# Substitutions in a minibinder against a Paenibacillus DUF7716 domain-containing protein

Target sequence: MSRYETRLEDYRRRERPSYCVFEGLQELVCSVGQLHNNWLYVNVDQWDQDPVQTPIYYLDEHWLEECAEDGTAATNEQDEYIPLWISDRQVQTWFELATFESIVEVLKAARQPVTIQMVIVAVKYYEQHDAYLDYEEVKAVTDLWSVLTKVRNHLTE

Starting binder: RRRSRRERRRRRDSSEEVKEILEAIQKKLELLEKAMEQGDIGDAEEYLEEIWKMFLFLLFFISR

Folding the sequences together gives this model.
């Protein structure tokens, strides 16, 4: 196997669409390993309030430059280019895809089920602390939340 | 600048604080479990309230 042929197998390869709209965090999680690194965009207020359902926008940086040159991009309040067709959605840069993927991969390293709530906790921790929570910490937080809610409901009946 | 913070990956001590808070909560959960097994409902309610306060602090620490 030549070095060139090995590189072609390594190019078993991430897709690089001009854009992709994920209608929620689960769709992004399912797709993250298939995509070339670019920035992800969200409405950050919506993400803070409803992380499960917040749309997430994958936007290719070269494609955005083309949109800016041909007049099909606007600037958001952060002076970032976004496509005109989402200009009213108040989206801004959130994470590089590679960073988001790393957060998910830290959780998957345990080779145990990873729920969407666990991803949310890990992502929000990373947002605030620039650090990873591992699977056991994230699972403990989400499990504890469930248990405490059930016990409280039972005792206050 | 949320996105520019990627270069600052050196906050390992925060993860240790999460672990420490979780361990403290676990010890209180053992007290709650005993109170429930013994039928000491008043004590169980007090332990649960303390645990909820600790847990809400943990969630605030995690996500602010």
């Amino acid at each position: 196997m030549s070095r060139y042929e090995t590189r072609l197998e390594d190019y078993r390869r991430r897709e690089r669409p001009s854009y992709c709209v994920f209608e929620g965090l689960q769709e992004l999680v399912c797709s993250v390993g298939q995509l070339h690194n670019n920035w992800l965009y969200v409405n950050v207020d919506q993400w803070d309030q409803d992380p499960v359902q917040t749309p997430i926008y994958y936007l290719d940086e070269h494609w955005l430059e083309e949109c800016a040159e041909d007049g099909t991009a606007a600037t958001n309040e952060q002076d970032e280019y976004i496509p005109l067709w989402i200009s009213d959605r108040q989206v801004q840069t959130w994470f590089e895809l590679a960073t988001f993927e790393s957060i998910v991969e830290v959780l998957k390293a345990a080779r145990q089920p990873v729920t969407i709530q666990m991803v949310i906790v890990a992502v929000k921790y990373y947002e605030q602390h620039d650090a990873y929570l591992d699977y056991e910490e994230v699972k403990a937080v989400t499990d504890l939340w469930s248990v405490l809610t059930k016990v409280r409901n039972h005792l206050t009946e | 600048r949320r996105r520019s913070r990627r270069e600052r990956r050196r906050r390992r001590d925060s993860s240790e604080e999460v672990k420490e808070i979780l361990e403290a909560i676990q010890k209180k959960l053992e007290l709650l479990e005993k109170a429930m097994e013994q039928g000491d409902i008043g004590d169980a309610e007090e332990y649960l309230e303390e645990i909820w306060k600790m847990f809400l602090f943990l969630l605030f620490f995690i996500s602010r």

The site on this DUF7716 protein is mostly helical. A largely hydrophobic stretch runs from target A140 through V141, L144, W145, L148 and V151 to L155. Beside it lies a more polar region that includes Y125, H129, D130 and E137. The binder, a 64-residue minibinder, meets the site with two helices.

Every structure and outcome here is computed, and none is measured. Each variant is built on, and compared with, the working design, the best one so far.

## F55H

F55H is expected to reduce affinity. Binder F55, on the second helix, lies against target V141, L144, W145 and L148, and with histidine the model finds no reliable pose. In this setting, a smaller, polar ring may be a poor replacement for that hydrophobic surface. F55 stays.

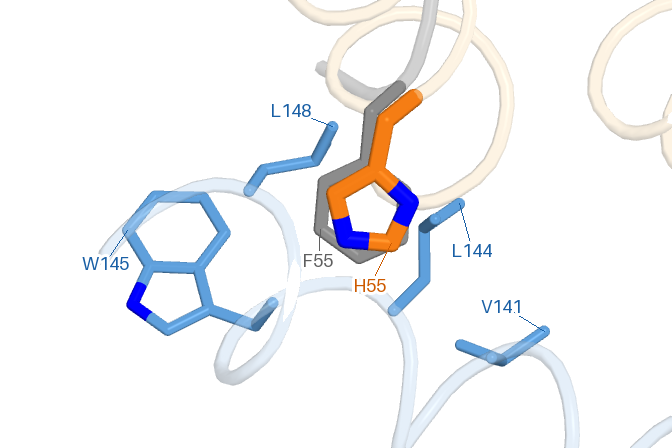
F55H beside target V141, L144, W145 and L148, with the old side chain gray, the new one orange and the target's residues blue. Here and below, any dashes link polar atoms that lie close in one sampled model; a bond that most other predictions lack is treated as absent in the text.

## L22I and R64N

This pair brings a predicted gain and becomes the working design. On the first helix, binder L22 touches target A140 and V141, whereas I22 touches A140 and L144. At the C-terminus, N64 only grazes Q128, which R64 rested against. The branched isoleucine may fit the hydrophobic surface better, but neither substitution is tested alone.

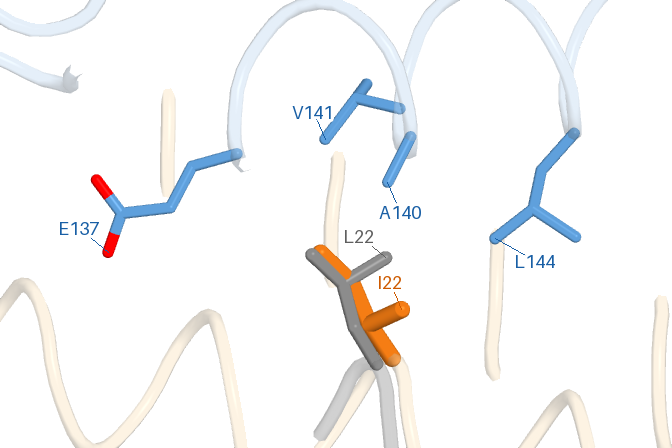
L22I with target E137, A140, V141 and L144.

## I51G, W52M and F55H

These three second-helix substitutions come out ahead in the prediction and are carried forward. The pose shifts. Binder G51 nearly gives up the contact I51 made with target L148, while M52 keeps tryptophan's partners, L148 and R152, and adds W145. H55 retains all of phenylalanine's contacts and also hydrogen-bonds to the backbone of V141 and W145.

The same histidine was unfavorable alone, so context matters. Smaller neighbors may let it settle where its polar ring finds partners.

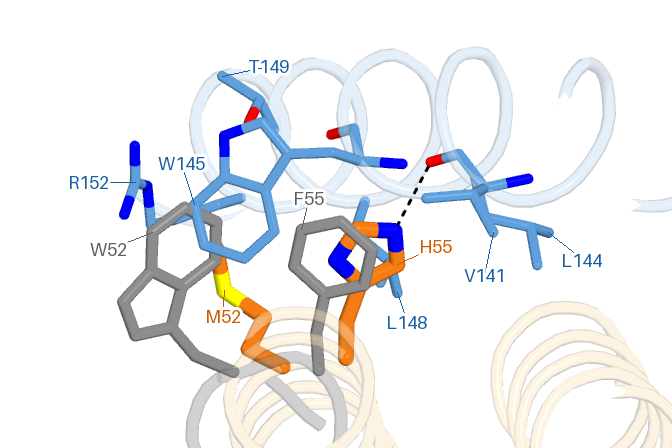
F55H and W52M among target V141, L144, W145, L148, T149 and R152.

## R12I and I25A

The predicted effect is strongly negative, and no dependable pose emerges. In the working design, binder R12 lies against target Y132 and I25 against L144. Alanine may be too short to cover L144, and isoleucine lacks arginine's reach and charge. Either substitution could be responsible.

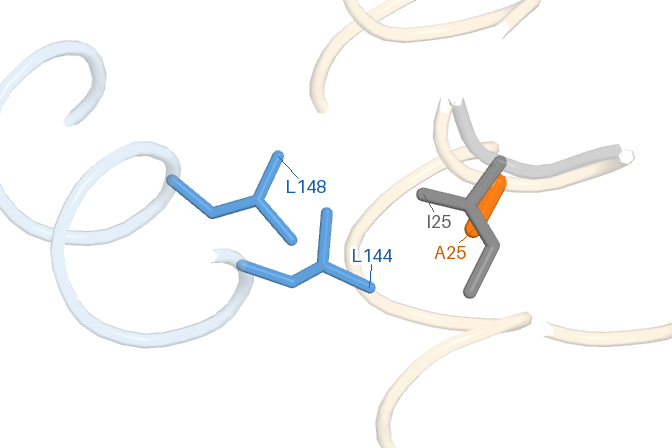
I25A near target L144 and L148.

## V18I and I62P

Predicted affinity is essentially unchanged, and the pair is not kept. Binder I18 adds target E137 to valine's contacts with Y125 and L133. P62 loses isoleucine's hold on V121, K124, Y125 and V141. The pose shifts, and binder L58 now meets Y125 and hydrogen-bonds through the backbone to H129, so gains may offset losses.

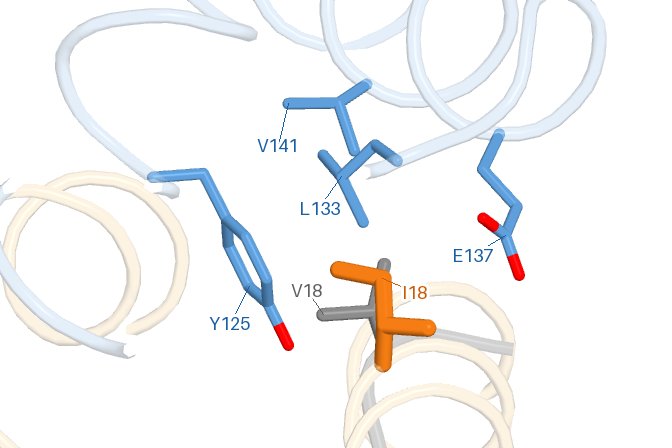
V18I with target Y125, L133, E137 and V141.

## L29S and S63G

This variant is much less likely to bind, by the model, which cannot place it with confidence. Binder L29 covers target V147 and L148, whereas S63 hardly reaches K124 and Q128. A small polar serine at the hydrophobic contact is the likelier cause, though glycine could also loosen the end of the second helix.

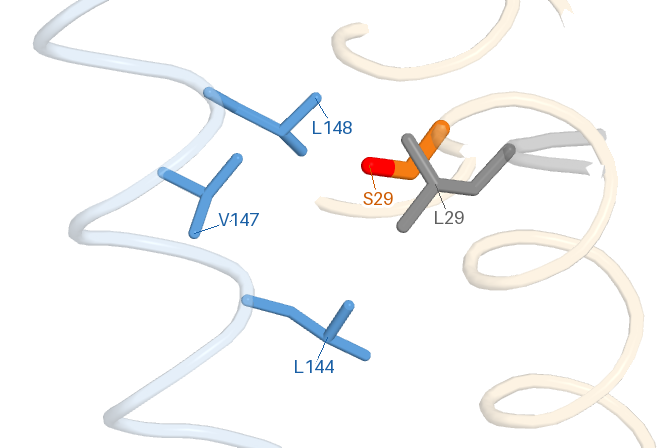
L29S beside target L144, V147 and L148.

## R6L, R12V and M52W

Together these give a large predicted loss. Binder position 6 has no stable contact either way, and V12 loses the arginine's contact with target Y132. W52 keeps methionine's partners and adds T149, but binder Q26 leaves L144 and L48 leaves L148. The bulky ring may disturb its neighbors. However, both variants that replace R12 fare badly, so that arginine may matter too.

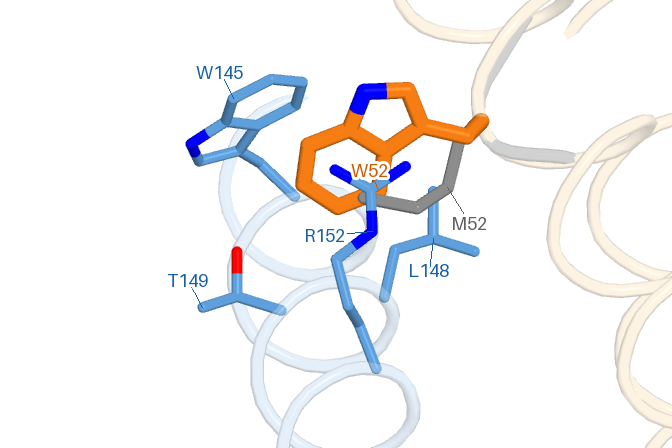
M52W with target W145, L148, T149 and R152.

## Q26N and L48I

These substitutions are expected to reduce affinity sharply, and the pose becomes uncertain. Binder Q26 rests on target L144, and L48 on L148, V151 and R152. Asparagine shortens the first side chain, while isoleucine moves the branch of the second closer to the backbone. Both look conservative, yet either could spoil a close fit.

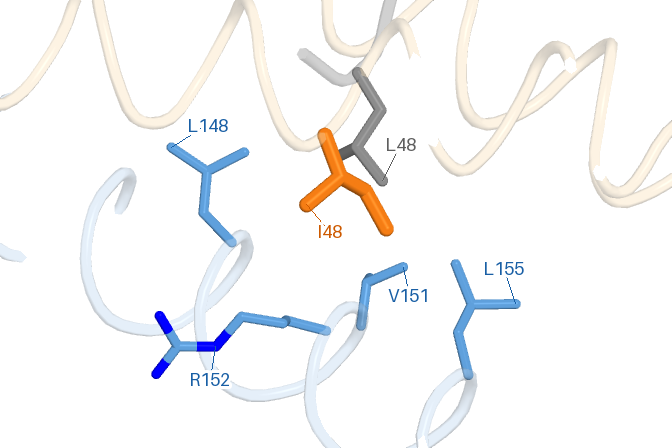
L48I near target L148, V151, R152 and L155.

## L48W

L48W alone falls far behind in the prediction. Tryptophan keeps leucine's contacts, adds target L155 and hydrogen-bonds to the backbone of L148. But the pose shifts, separating binder K19 from target E137, Q26 from L144 and M36 from V151. The large ring appears to gain locally at the expense of the first helix.

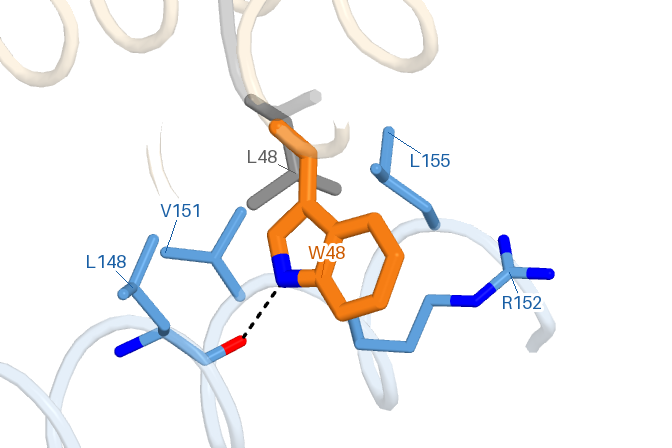
L48W against target L148, V151, R152 and L155.

## H55I, L59Y and I62W

The predicted loss is large, with no trustworthy pose. Isoleucine cannot make the side-chain hydrogen bonds of binder H55. Tyrosine enlarges L59, which only brushes target V141, and tryptophan enlarges I62, which already fits against V121, K124, Y125 and V141. Lost hydrogen bonds and crowding are both plausible causes.

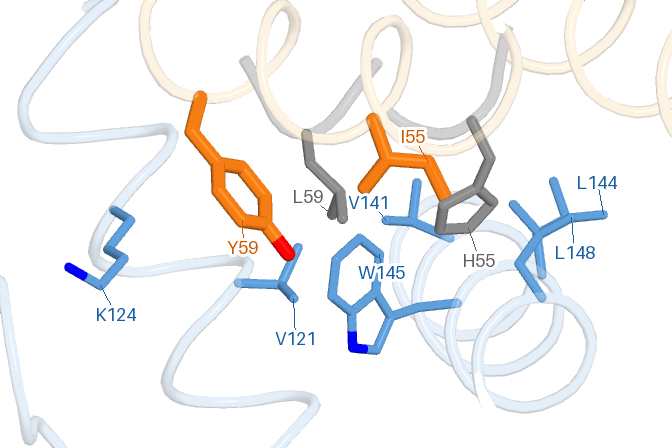
H55I and L59Y with target V121, K124, V141, L144, W145 and L148.

## L29V

L29V is expected to enhance affinity and enters the working design. Binder L29 touches target V147 and L148, while V29 touches L144 and L148, and binder I22 gains V141. Valine is shorter but, unlike the serine tried earlier, still hydrophobic, which may let the first helix sit more snugly.

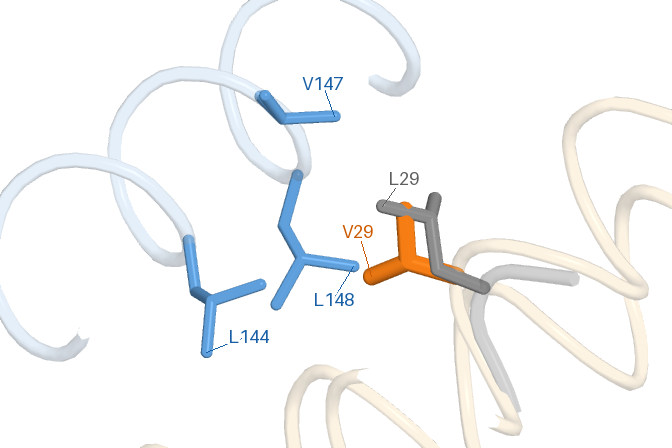
L29V beside target L144, V147 and L148.

## R11Q

The predicted effect is neutral, so R11 stays. Binder R11 lies against target D130 and A131, while glutamine makes no lasting contact. Binder S14 gains a hydrogen bond to Y125, which may compensate.

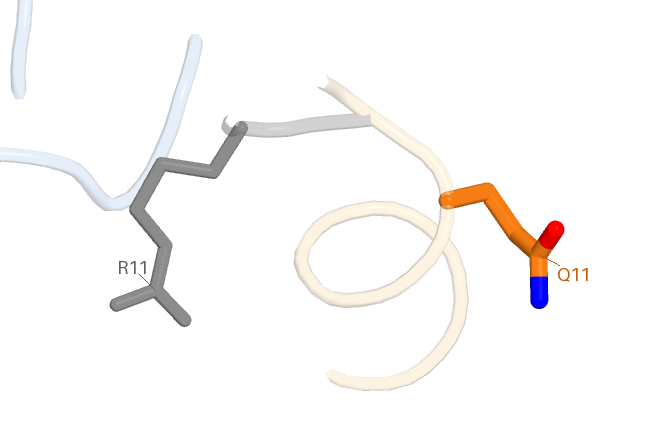
R11Q, with the old binder laid onto the new pose and no target residue close enough to draw.

## R1K and N64H

These terminal substitutions leave the prediction about level and are not adopted. Binder K1 loses arginine's faint touch on target D130. H64 forms a backbone hydrogen bond to Q128, which asparagine only skims. The chain ends may be too mobile for such changes to count.

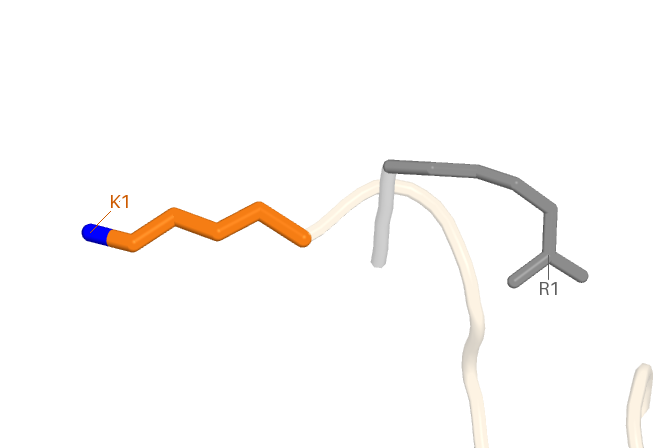
R1K, with the old binder overlaid on the new pose and no target residue near enough to show.

## F57A

F57A makes no appreciable difference to predicted affinity. Neither side chain at this second-helix position holds a contact with the target, which probably explains why the ring is dispensable. The working design keeps F57.

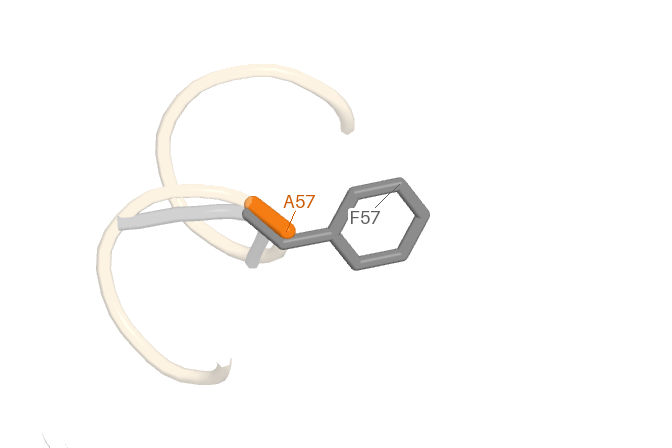
F57A, with no target residue within drawing distance.

## I25V and I62D

This variant is less likely to bind, by the model. Binder V25 still touches target L144, as I25 does, but D62 loses all of isoleucine's contacts. The pose shifts, and the backbone hydrogen bond from binder S15 to target Y125 disappears. Proline also shed the contacts at 62 without a net loss, so aspartate's charge near V121 and V141, or the shorter V25, may explain the difference.

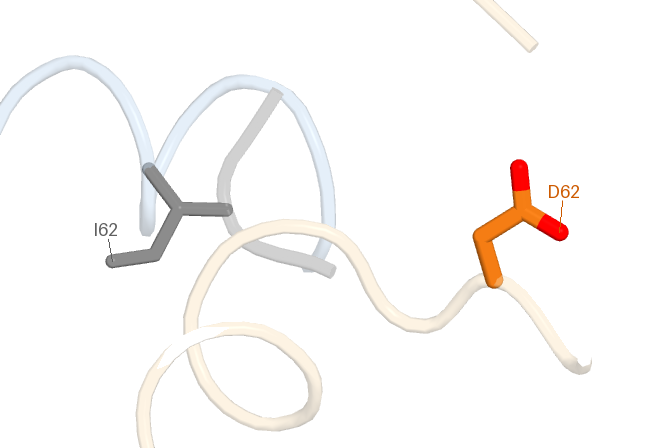
I62D, with the old binder laid onto the new pose and no target residue close enough to draw.

## S15L and E33L

The predicted effect is positive, and both substitutions are kept. Binder L15 preserves serine's backbone hydrogen bond to target Y125 and adds contact with E137. Binder K19 now forms a salt bridge with E137, and I62 a backbone hydrogen bond to H129. L33 lightly touches V147, as glutamate did, and also V151. Better packing at 15 or removal of a charge beside hydrophobic residues could each contribute.

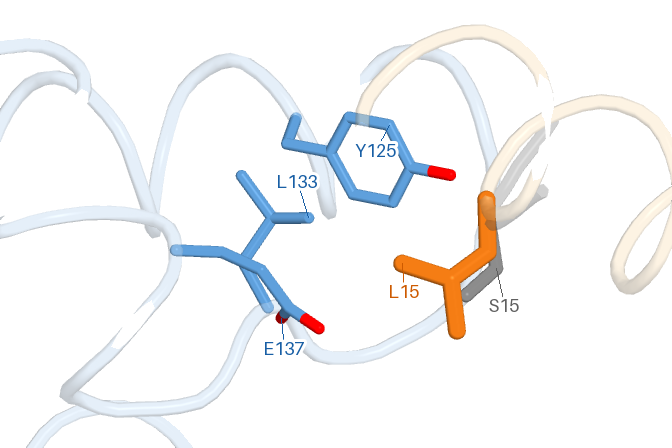
S15L with target Y125, L133 and E137.

## The final design

This last variant is the best overall. It carries S15L, L22I, L29V, E33L, I51G, W52M, F55H and R64N, has a confidently modelled interface, and comes out far ahead of the start in the prediction.

Final binder: RRRSRRERRRRRDSLEEVKEIIEAIQKKVELLLKAMEQGDIGDAEEYLEEGMKMHLFLLFFISN

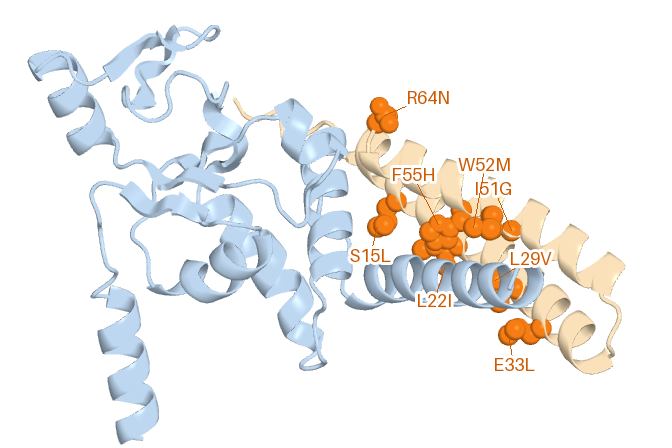
The final complex, with the target pale blue, the binder pale orange and side chains that differ from the start as orange spheres.

## What this target wants from a binder

The predictions favor medium-sized hydrophobic side chains along the target's stretch from A140 to L155, supplied here by binder I22, I25, V29, L48 and M52. The clearest single-position evidence supports valine over leucine at 29 and leucine over tryptophan at 48. Histidine at 55 adds hydrogen bonds to the target backbone, but is favored only in the design that also carries G51 and M52.

At the polar end, the favored design sets L15 and K19 against target E137, anchors to Y125 and H129 through backbone hydrogen bonds, and covers V121 and V141 with I62. Binder positions 1, 11, 57 and 64 appear tolerant.

The predictions argue against extra bulk at 48. Less certainly, because these substitutions came in groups, they disfavor tryptophan at 52, tryptophan or aspartate at 62, serine at 29, shortening I25 or Q26, and replacing R12. An added local contact is a poor bargain if it pulls the other helix off the target.